# Minibinder mutants against an HTH asnC-type domain-containing protein

The target was an HTH asnC-type domain-containing protein from Sphingomonadaceae.

Target sequence: MMRLDDLDQRIIGLLAEDARISNREAARLLGISDTAVRKRLKKLSDSGAAKITAVADSAALGMTTAVLVRVQTSPETARDVVEAMASFDEVSFAALMTGRFNIVLLVAAQSRQAVADIIHMHLRRRSGVHRVETVEIVSVAKHNLEIALVSRKR

Starting binder: SGLDVYEFDLRAPDTGRTLRLLAFAKPGVDPARLAANLAIVFFNLVLPDEPEASIVVELRKDGEREVFRVTRSN

Backbone model:
């Protein structure tokens, strides 16, 4: 069983209050080195870390495809478009963002053609959709992402 | 609609690069998996030339707040 000392609990408290705090700023507030903050954050992360394999497997380049799709829409149609696209099983999420491209989707299907069909039939034909740009996540290796819950406030 | 809506703030503390998103997902999606998927967006669109990077992902829904640290390794 891992035991948290007072410094660990202070680091957790800082992150709970401002999750965007830099390691350098946290070190300053705690009166310790930047290296010491990183070591303690890694210790906390290791207790809750999850390894997530990204979707784009090399074996699936012709059979299973994951694609980031950027969309430019009229502002007034953006919410309707994102909600419609998020409802498809092949769409892991749809998100609104700032900028010229105001929508991003993550689409995964059994082939590049299946992704293209979804885009053509359900996205490009919608009123207010002006541009659709695809960024294929082409990888012969799994993406290794380590994710750790740092703070949860209810 | 029947979708969950999340506010996301993604940040690379070492560079100051950020991305803010309003994400829509079907109910029942694991927030950690959603955060990982959105981190993929950040790594590909904001940090394409960084083979190893660590970012902070903050998500908020209905007054609840979760913060994740996501690290890409090659």
């Amino acid at each position: 069983m891992m035991r948290l000392d007072d410094l660990d609990q202070r680091i957790i408290g800082l992150l709970a209050e401002d999750a965007r705090i830099s390691n350098r700023e946290a070190a300053r507030l705690l009166g310790i080195s930047d290296t010491a903050v990183r070591k303690r954050l890694k210790k906390l992360s290791d207790s809750g870390a999850a390894k997530i394999t990204a979707v784009a497997d090399s074996a699936a380049l012709g059979m299973t495809t994951a694609v980031l799709v950027r969309v430019q829409t009229s502002p007034e149609t953006a919410r309707d478009v994102v909600e419609a696209m998020a409802s498809f099983d092949e769409v892991s999420f749809a998100a609104l963002m700032t900028g010229r491209f105001n929508i991003v989707l993550l689409v995964a299907a059994q082939s590049r053609q299946a992704v293209a069909d979804i885009i053509h039939m359900h996205l490009r034909r919608r009123s207010g959709v002006h541009r659709v740009e695809t960024v294929e996540i082409v990888s012969v290796a799994k993406h290794n992402l380590e994710i750790a819950l740092v703070s949860r406030k209810r | 609609s029947g979708l969950d809506v999340y506010e996301f703030d993604l940040r690379a503390p070492d560079t100051g690069r950020t991305l803010r998103l309003l994400a829509f997902a079907k109910p029942g999606v694991d927030p950690a998996r959603l955060a990982a998927n959105l981190a993929i967006v950040f790594f590909n669109l904001v940090l394409p030339d960084e083979p190893e990077a660590s970012i902070v992902v903050e998500l908020r829904k209905d007054g609840e707040r979760e913060v994740f640290r996501v690290t890409r390794s090659n």

All structures and binding outcomes here were computed predictions, not measurements.

## The last strand and the helix

R72V was predicted to come out far behind the parent, the best design so far, here the starting binder. On the binder's last strand, Arg72 had rested against target Leu145. Valine instead met target Val140 and made a backbone hydrogen bond with His143. The binder's pose also changed, so the loss could not be pinned on one contact.

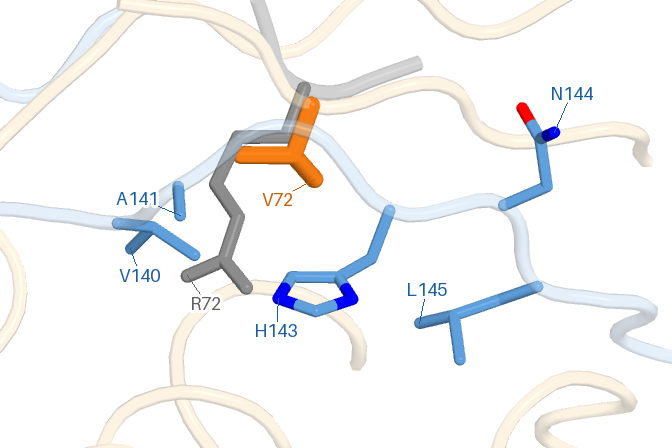
R72V near target Val140, His143 and Leu145, with the old side chain gray, the new one orange and target residues blue. Dashes in these pictures mark polar contacts in a single prediction; only those that persist from model to model count as bonds in the text.

The R33Y mutant was modelled to associate less readily than the parent. In the binder's helix, arginine had only grazed target Ile52, and tyrosine only grazed Asp57. Elsewhere, binder Arg11 gave up its packing and hydrogen bond with target Arg20 and bonded to the Ala16 backbone, suggesting an indirect cost.

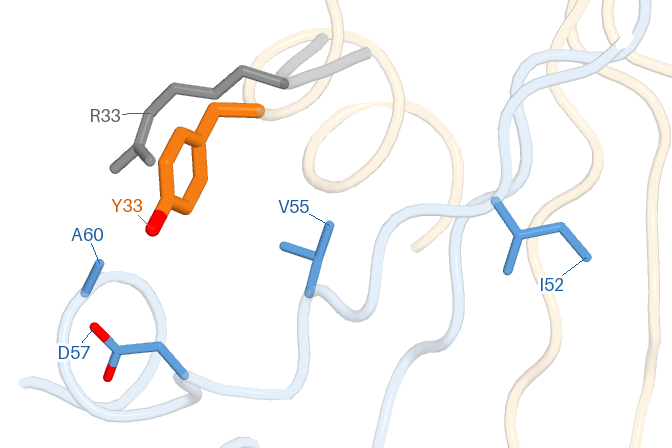
R33Y with target Ile52, Val55 and Asp57.

## Around target residues 79–96

With F24L, binding was expected to weaken greatly. Phe24, on the binder's second strand, had nestled among target Arg79, Val82, Glu83 and Leu96 while its backbone paired with Ala94. The mutant could not be placed reliably on the target. Leucine may have been unable to fill the space left by the broad aromatic ring.

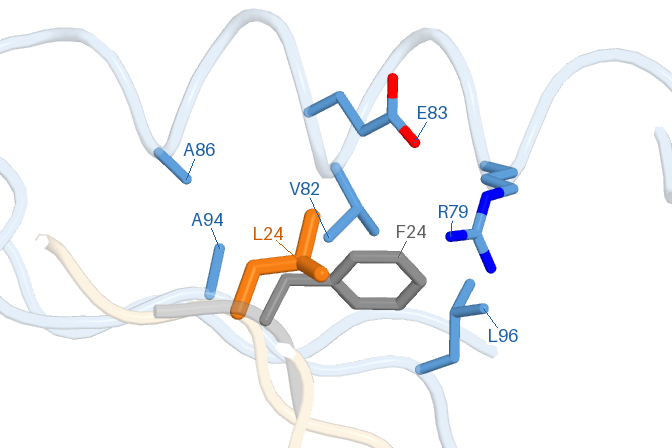
F24L among target Arg79, Val82, Glu83 and Leu96.

For L3R, the predicted effect was unfavorable. Binder loop residue Leu3 had lain against target Glu83 and Ala86; arginine lay against Ala86 and Ser87 and hydrogen-bonded to their backbones. Binder Lys26 shifted a hydrogen bond from target Ala86 to Asp89. The new polar contacts apparently did not repay the change in packing.

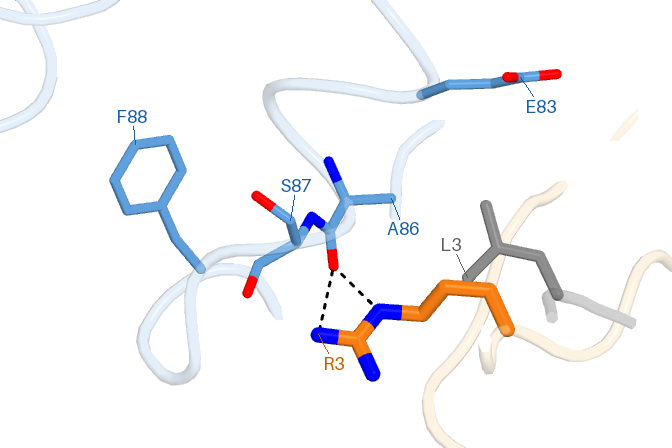
L3R beside target Glu83, Ala86 and Ser87.

K26N was predicted to fall far behind the parent. From a binder loop, Lys26 had hydrogen-bonded to the backbones of target Ala86, Phe88 and Val91, around the end of a helix. Asparagine merely brushed Ala86, plausibly because it was too short for this site.

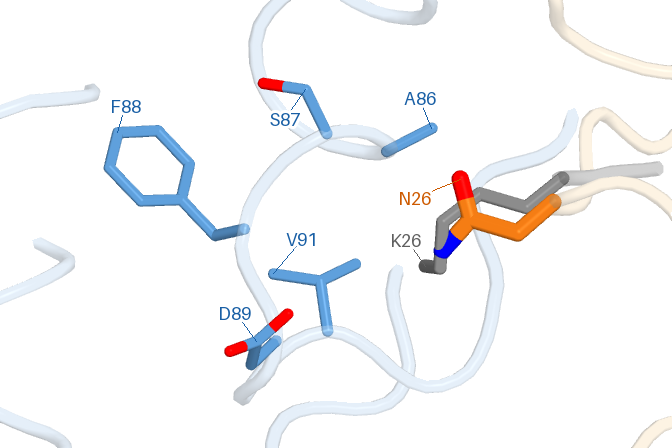
K26N with target Ala86, Phe88 and Val91.

## Beside target Ile147

The V70L mutant was modelled to associate more readily, and became the parent. On the binder's last strand, Val70 had touched target Leu145 and Ile147, whereas leucine kept only Ile147. Elsewhere, binder Leu21 and Ala23 settled onto target Phe93, and binder Lys26 traded a backbone partner, target Ala86, for Ser87. The benefit may have come from this reseating of the interface.

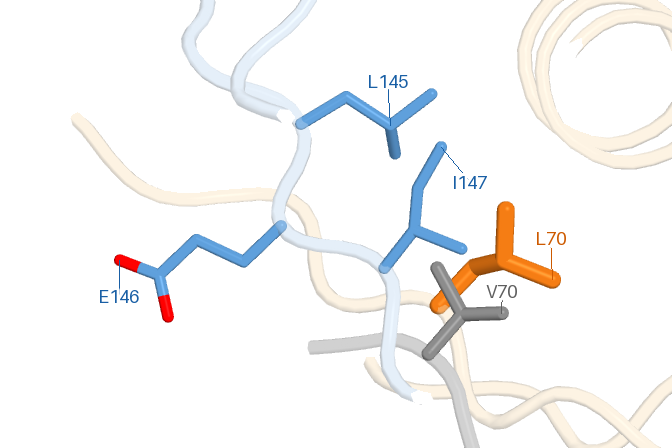
V70L beside target Leu145, Glu146 and Ile147.

## The loop facing target Asp89

With K26L, computed binding weakened sharply. In the new parent, binder Lys26 had hydrogen-bonded to the backbone of target Ser87 and formed a salt bridge with Asp89. A hydrophobic leucine side chain could do neither, and no dependable bound arrangement emerged.

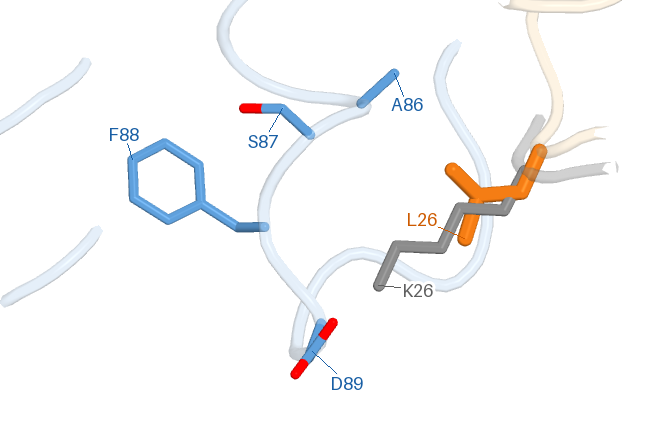
K26L near target Ser87 and Asp89.

For K26Q, the predicted effect was neutral, and lysine stayed. Glutamine kept the bond to the target's Ser87 backbone and replaced the Asp89 salt bridge with a hydrogen bond. A long, uncharged polar side chain seemed sufficient.

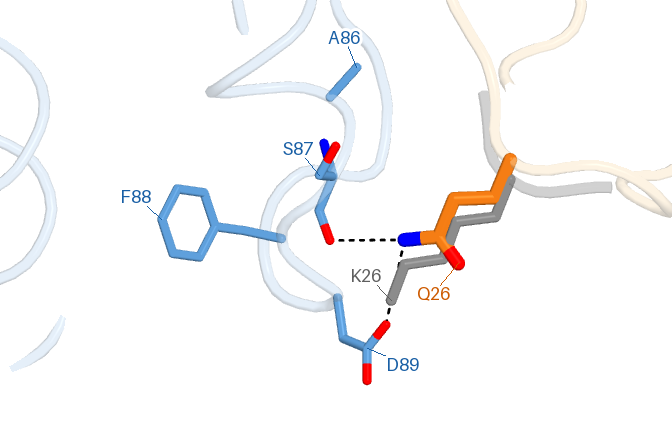
K26Q near target Ser87 and Asp89.

## The helix and the interface margins

A36L was predicted to finish level with the parent and was not kept. Ala36, in the binder's helix, had touched target Ile147, and leucine added Ile52 and Thr53. The extra bulk was accommodated without evident benefit.

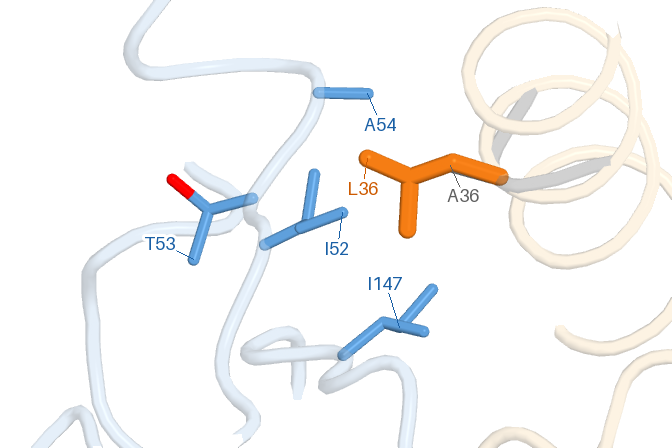
A36L with target Ile52, Thr53 and Ile147, the old binder laid onto the new pose.

The R20Y mutant was expected to associate less readily. At this position on the binder's second strand, both side chains only skimmed target Leu96, Met97 and Thr98. Binder Pro13 and Arg11 drew near the target's own Arg20, the latter bringing like charges together, but the contacts gave no clear explanation.

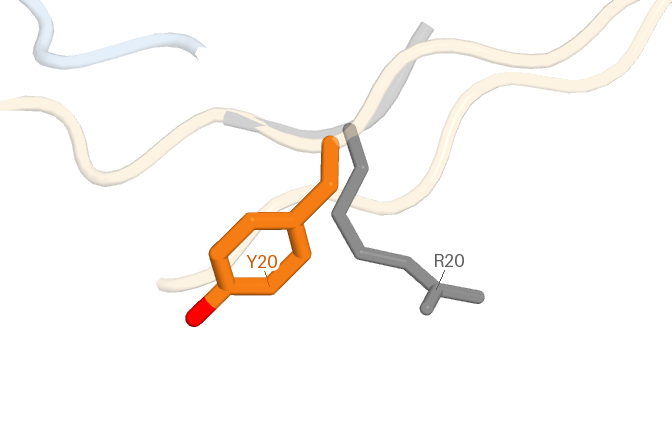
R20Y, with no target residue near enough to draw.

With L38F, binding was predicted to weaken. Binder helix residue Leu38 had leaned on target Phe93, and phenylalanine reached Ala95 as well. However, binder Leu21 and Ala23 lost their hold on Phe93, suggesting that the larger ring crowded out its neighbors.

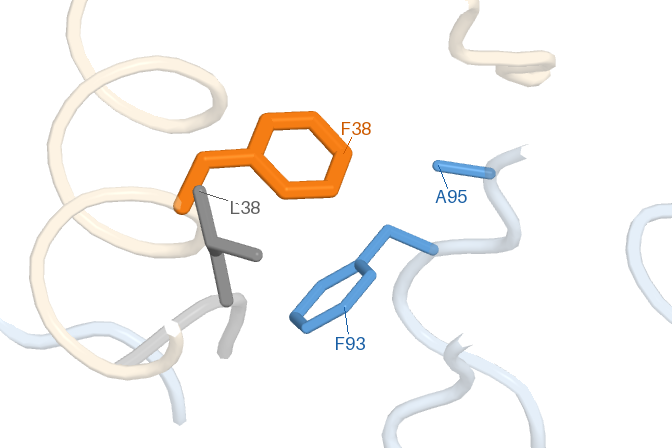
L38F beside target Phe93 and Ala95.

For P51H, the computed effect was unfavorable. Neither residue made lasting target contact from this binder loop. Binder Leu45 gained target Met97, but binder Leu21 and Ala23 left target Phe93, and binder Ala36 left target Ile147. Proline's rigidity may have helped hold those surfaces in position.

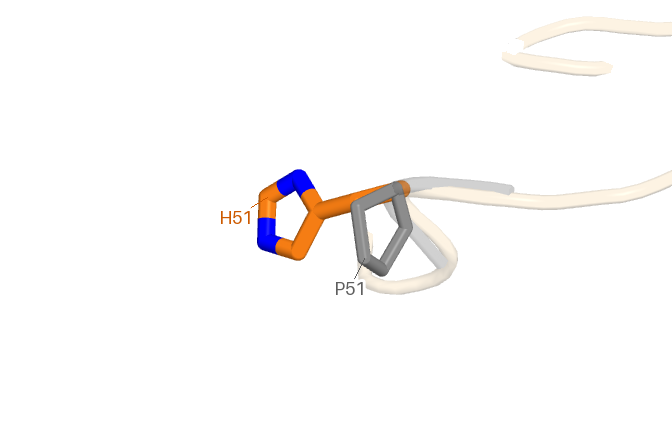
P51H, the old binder laid onto the new pose, with no target residue near enough to draw.

## The strand edge at target Ala148

T71K was predicted to come out even with the parent, and threonine stayed. On the binder's last strand, Thr71 had been in faint contact with target Glu146. Lysine lay against target Ser45 and paired its backbone with Ala148, a kind of bond that needs no particular side chain.

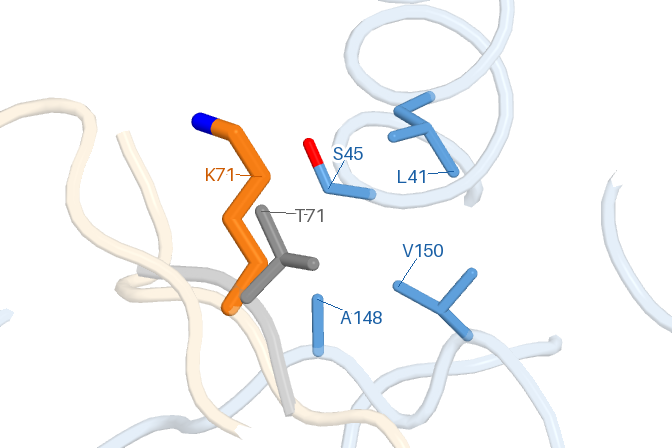
T71K with target Ser45 and Ala148, the old binder laid onto the new pose.

## Target Phe93 and the preceding loop

The L38A mutant was modelled to associate more readily and became the parent, with V70L retained. Alanine still touched target Phe93. Binder Phe8 now joined it there, while binder Val41 reached target Leu106 and binder Leu45 reached target Met97, although binder Ala36 lost target Ile147. Together with L38F, this suggested that a small side chain let the surrounding surfaces close in.

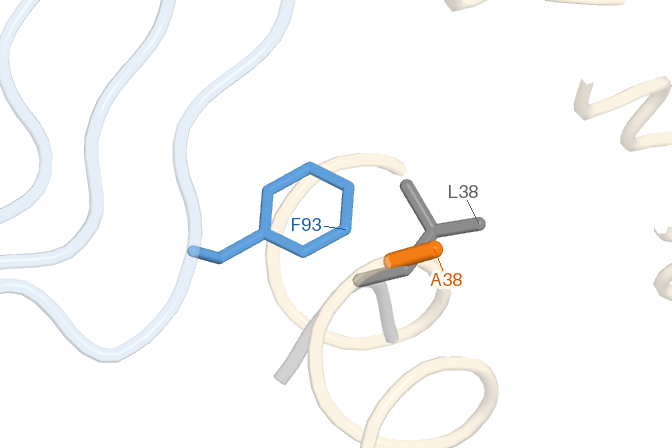
L38A beside target Phe93.

With K26E, binding was expected to stay about the same, and the mutation was not kept. Glutamate lost lysine's bonds to target Ser87 and Asp89 and only brushed Ala86 and Ser87. The contacts did not explain this tolerance, but those bonds and the positive charge appeared dispensable in this parent.

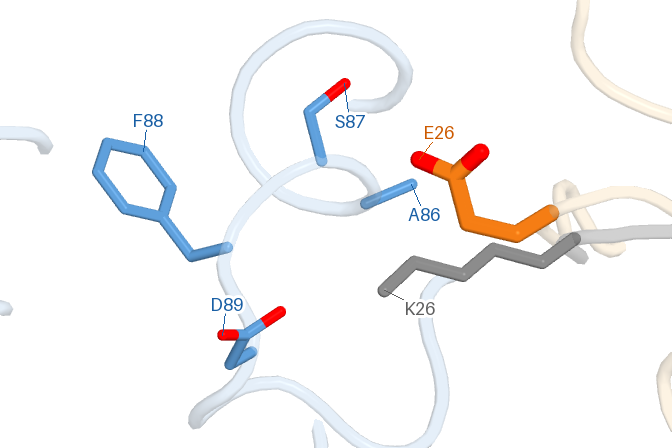
K26E near target Ala86, Ser87 and Asp89.

## Along target Leu149

For F68M, the predicted effect was neutral, and phenylalanine stayed. Phe68, on the binder's last strand, had covered target Ile147 and Leu149, while methionine scarcely reached Ala148. Binder Ile40 also lost target Leu145, and binder Glu64 lost its salt bridge to target Arg154. Why these losses carried no evident cost was unclear.

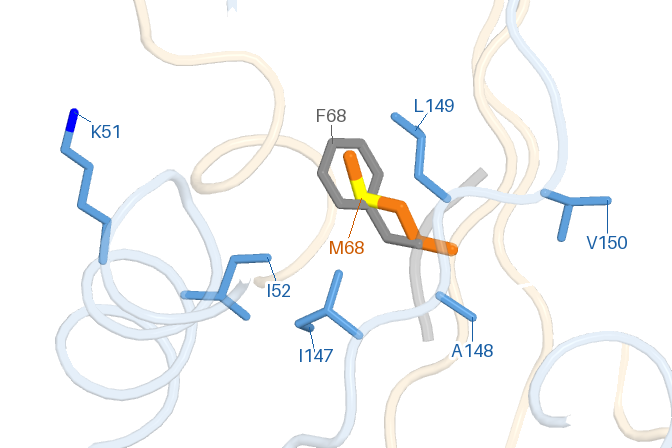
F68M with target Ile147, Ala148 and Leu149.

## What the target wanted from a binder

The best design was V70L+L38A, predicted to bind far better than the start, with a confidently modelled interface.

Final sequence: SGLDVYEFDLRAPDTGRTLRLLAFAKPGVDPARLAANAAIVFFNLVLPDEPEASIVVELRKDGEREVFRLTRSN

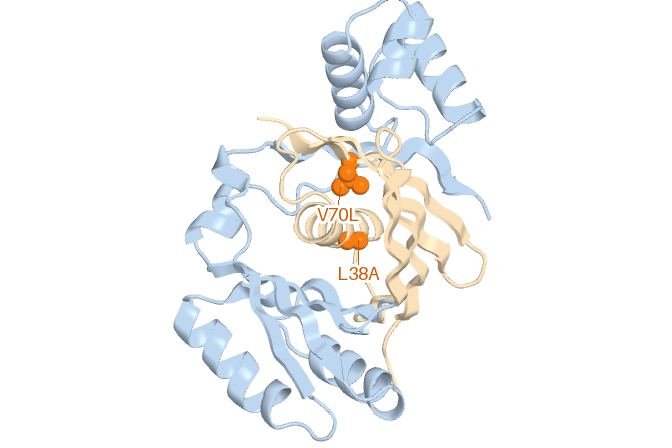
The final complex, with the target pale blue, the binder pale orange and the side chains changed by V70L+L38A as orange spheres.

The predictions favored a binder that paired backbones with the target in two places: binder Leu22 and Phe24 with target Leu96 and Ala94, and the binder's last strand with target residues from Asn144 to Lys153. They also favored close, largely hydrophobic packing around target Phe93, supplied by binder Phe8, Leu21, Ala23, Leu34, Asn37, Ala38 and Val41.

On the binder, the preferred side chains were an aromatic ring at 24, a small residue at 38, and leucine at 3 and 70. Position 26 appeared to need length and polarity rather than a particular charge: lysine, glutamine and glutamate served, while asparagine and leucine did not. Positions 36, 68 and 71 each tolerated the substitution tried.

The models argued against added bulk at 38 and against the tested replacements of binder Arg72, Arg20, Arg33 and Pro51, even though the last three made little or no target contact. More contacts at the mutated residue were a poor guide to predicted binding; both improvements came with new packing on target Phe93 from other binder residues.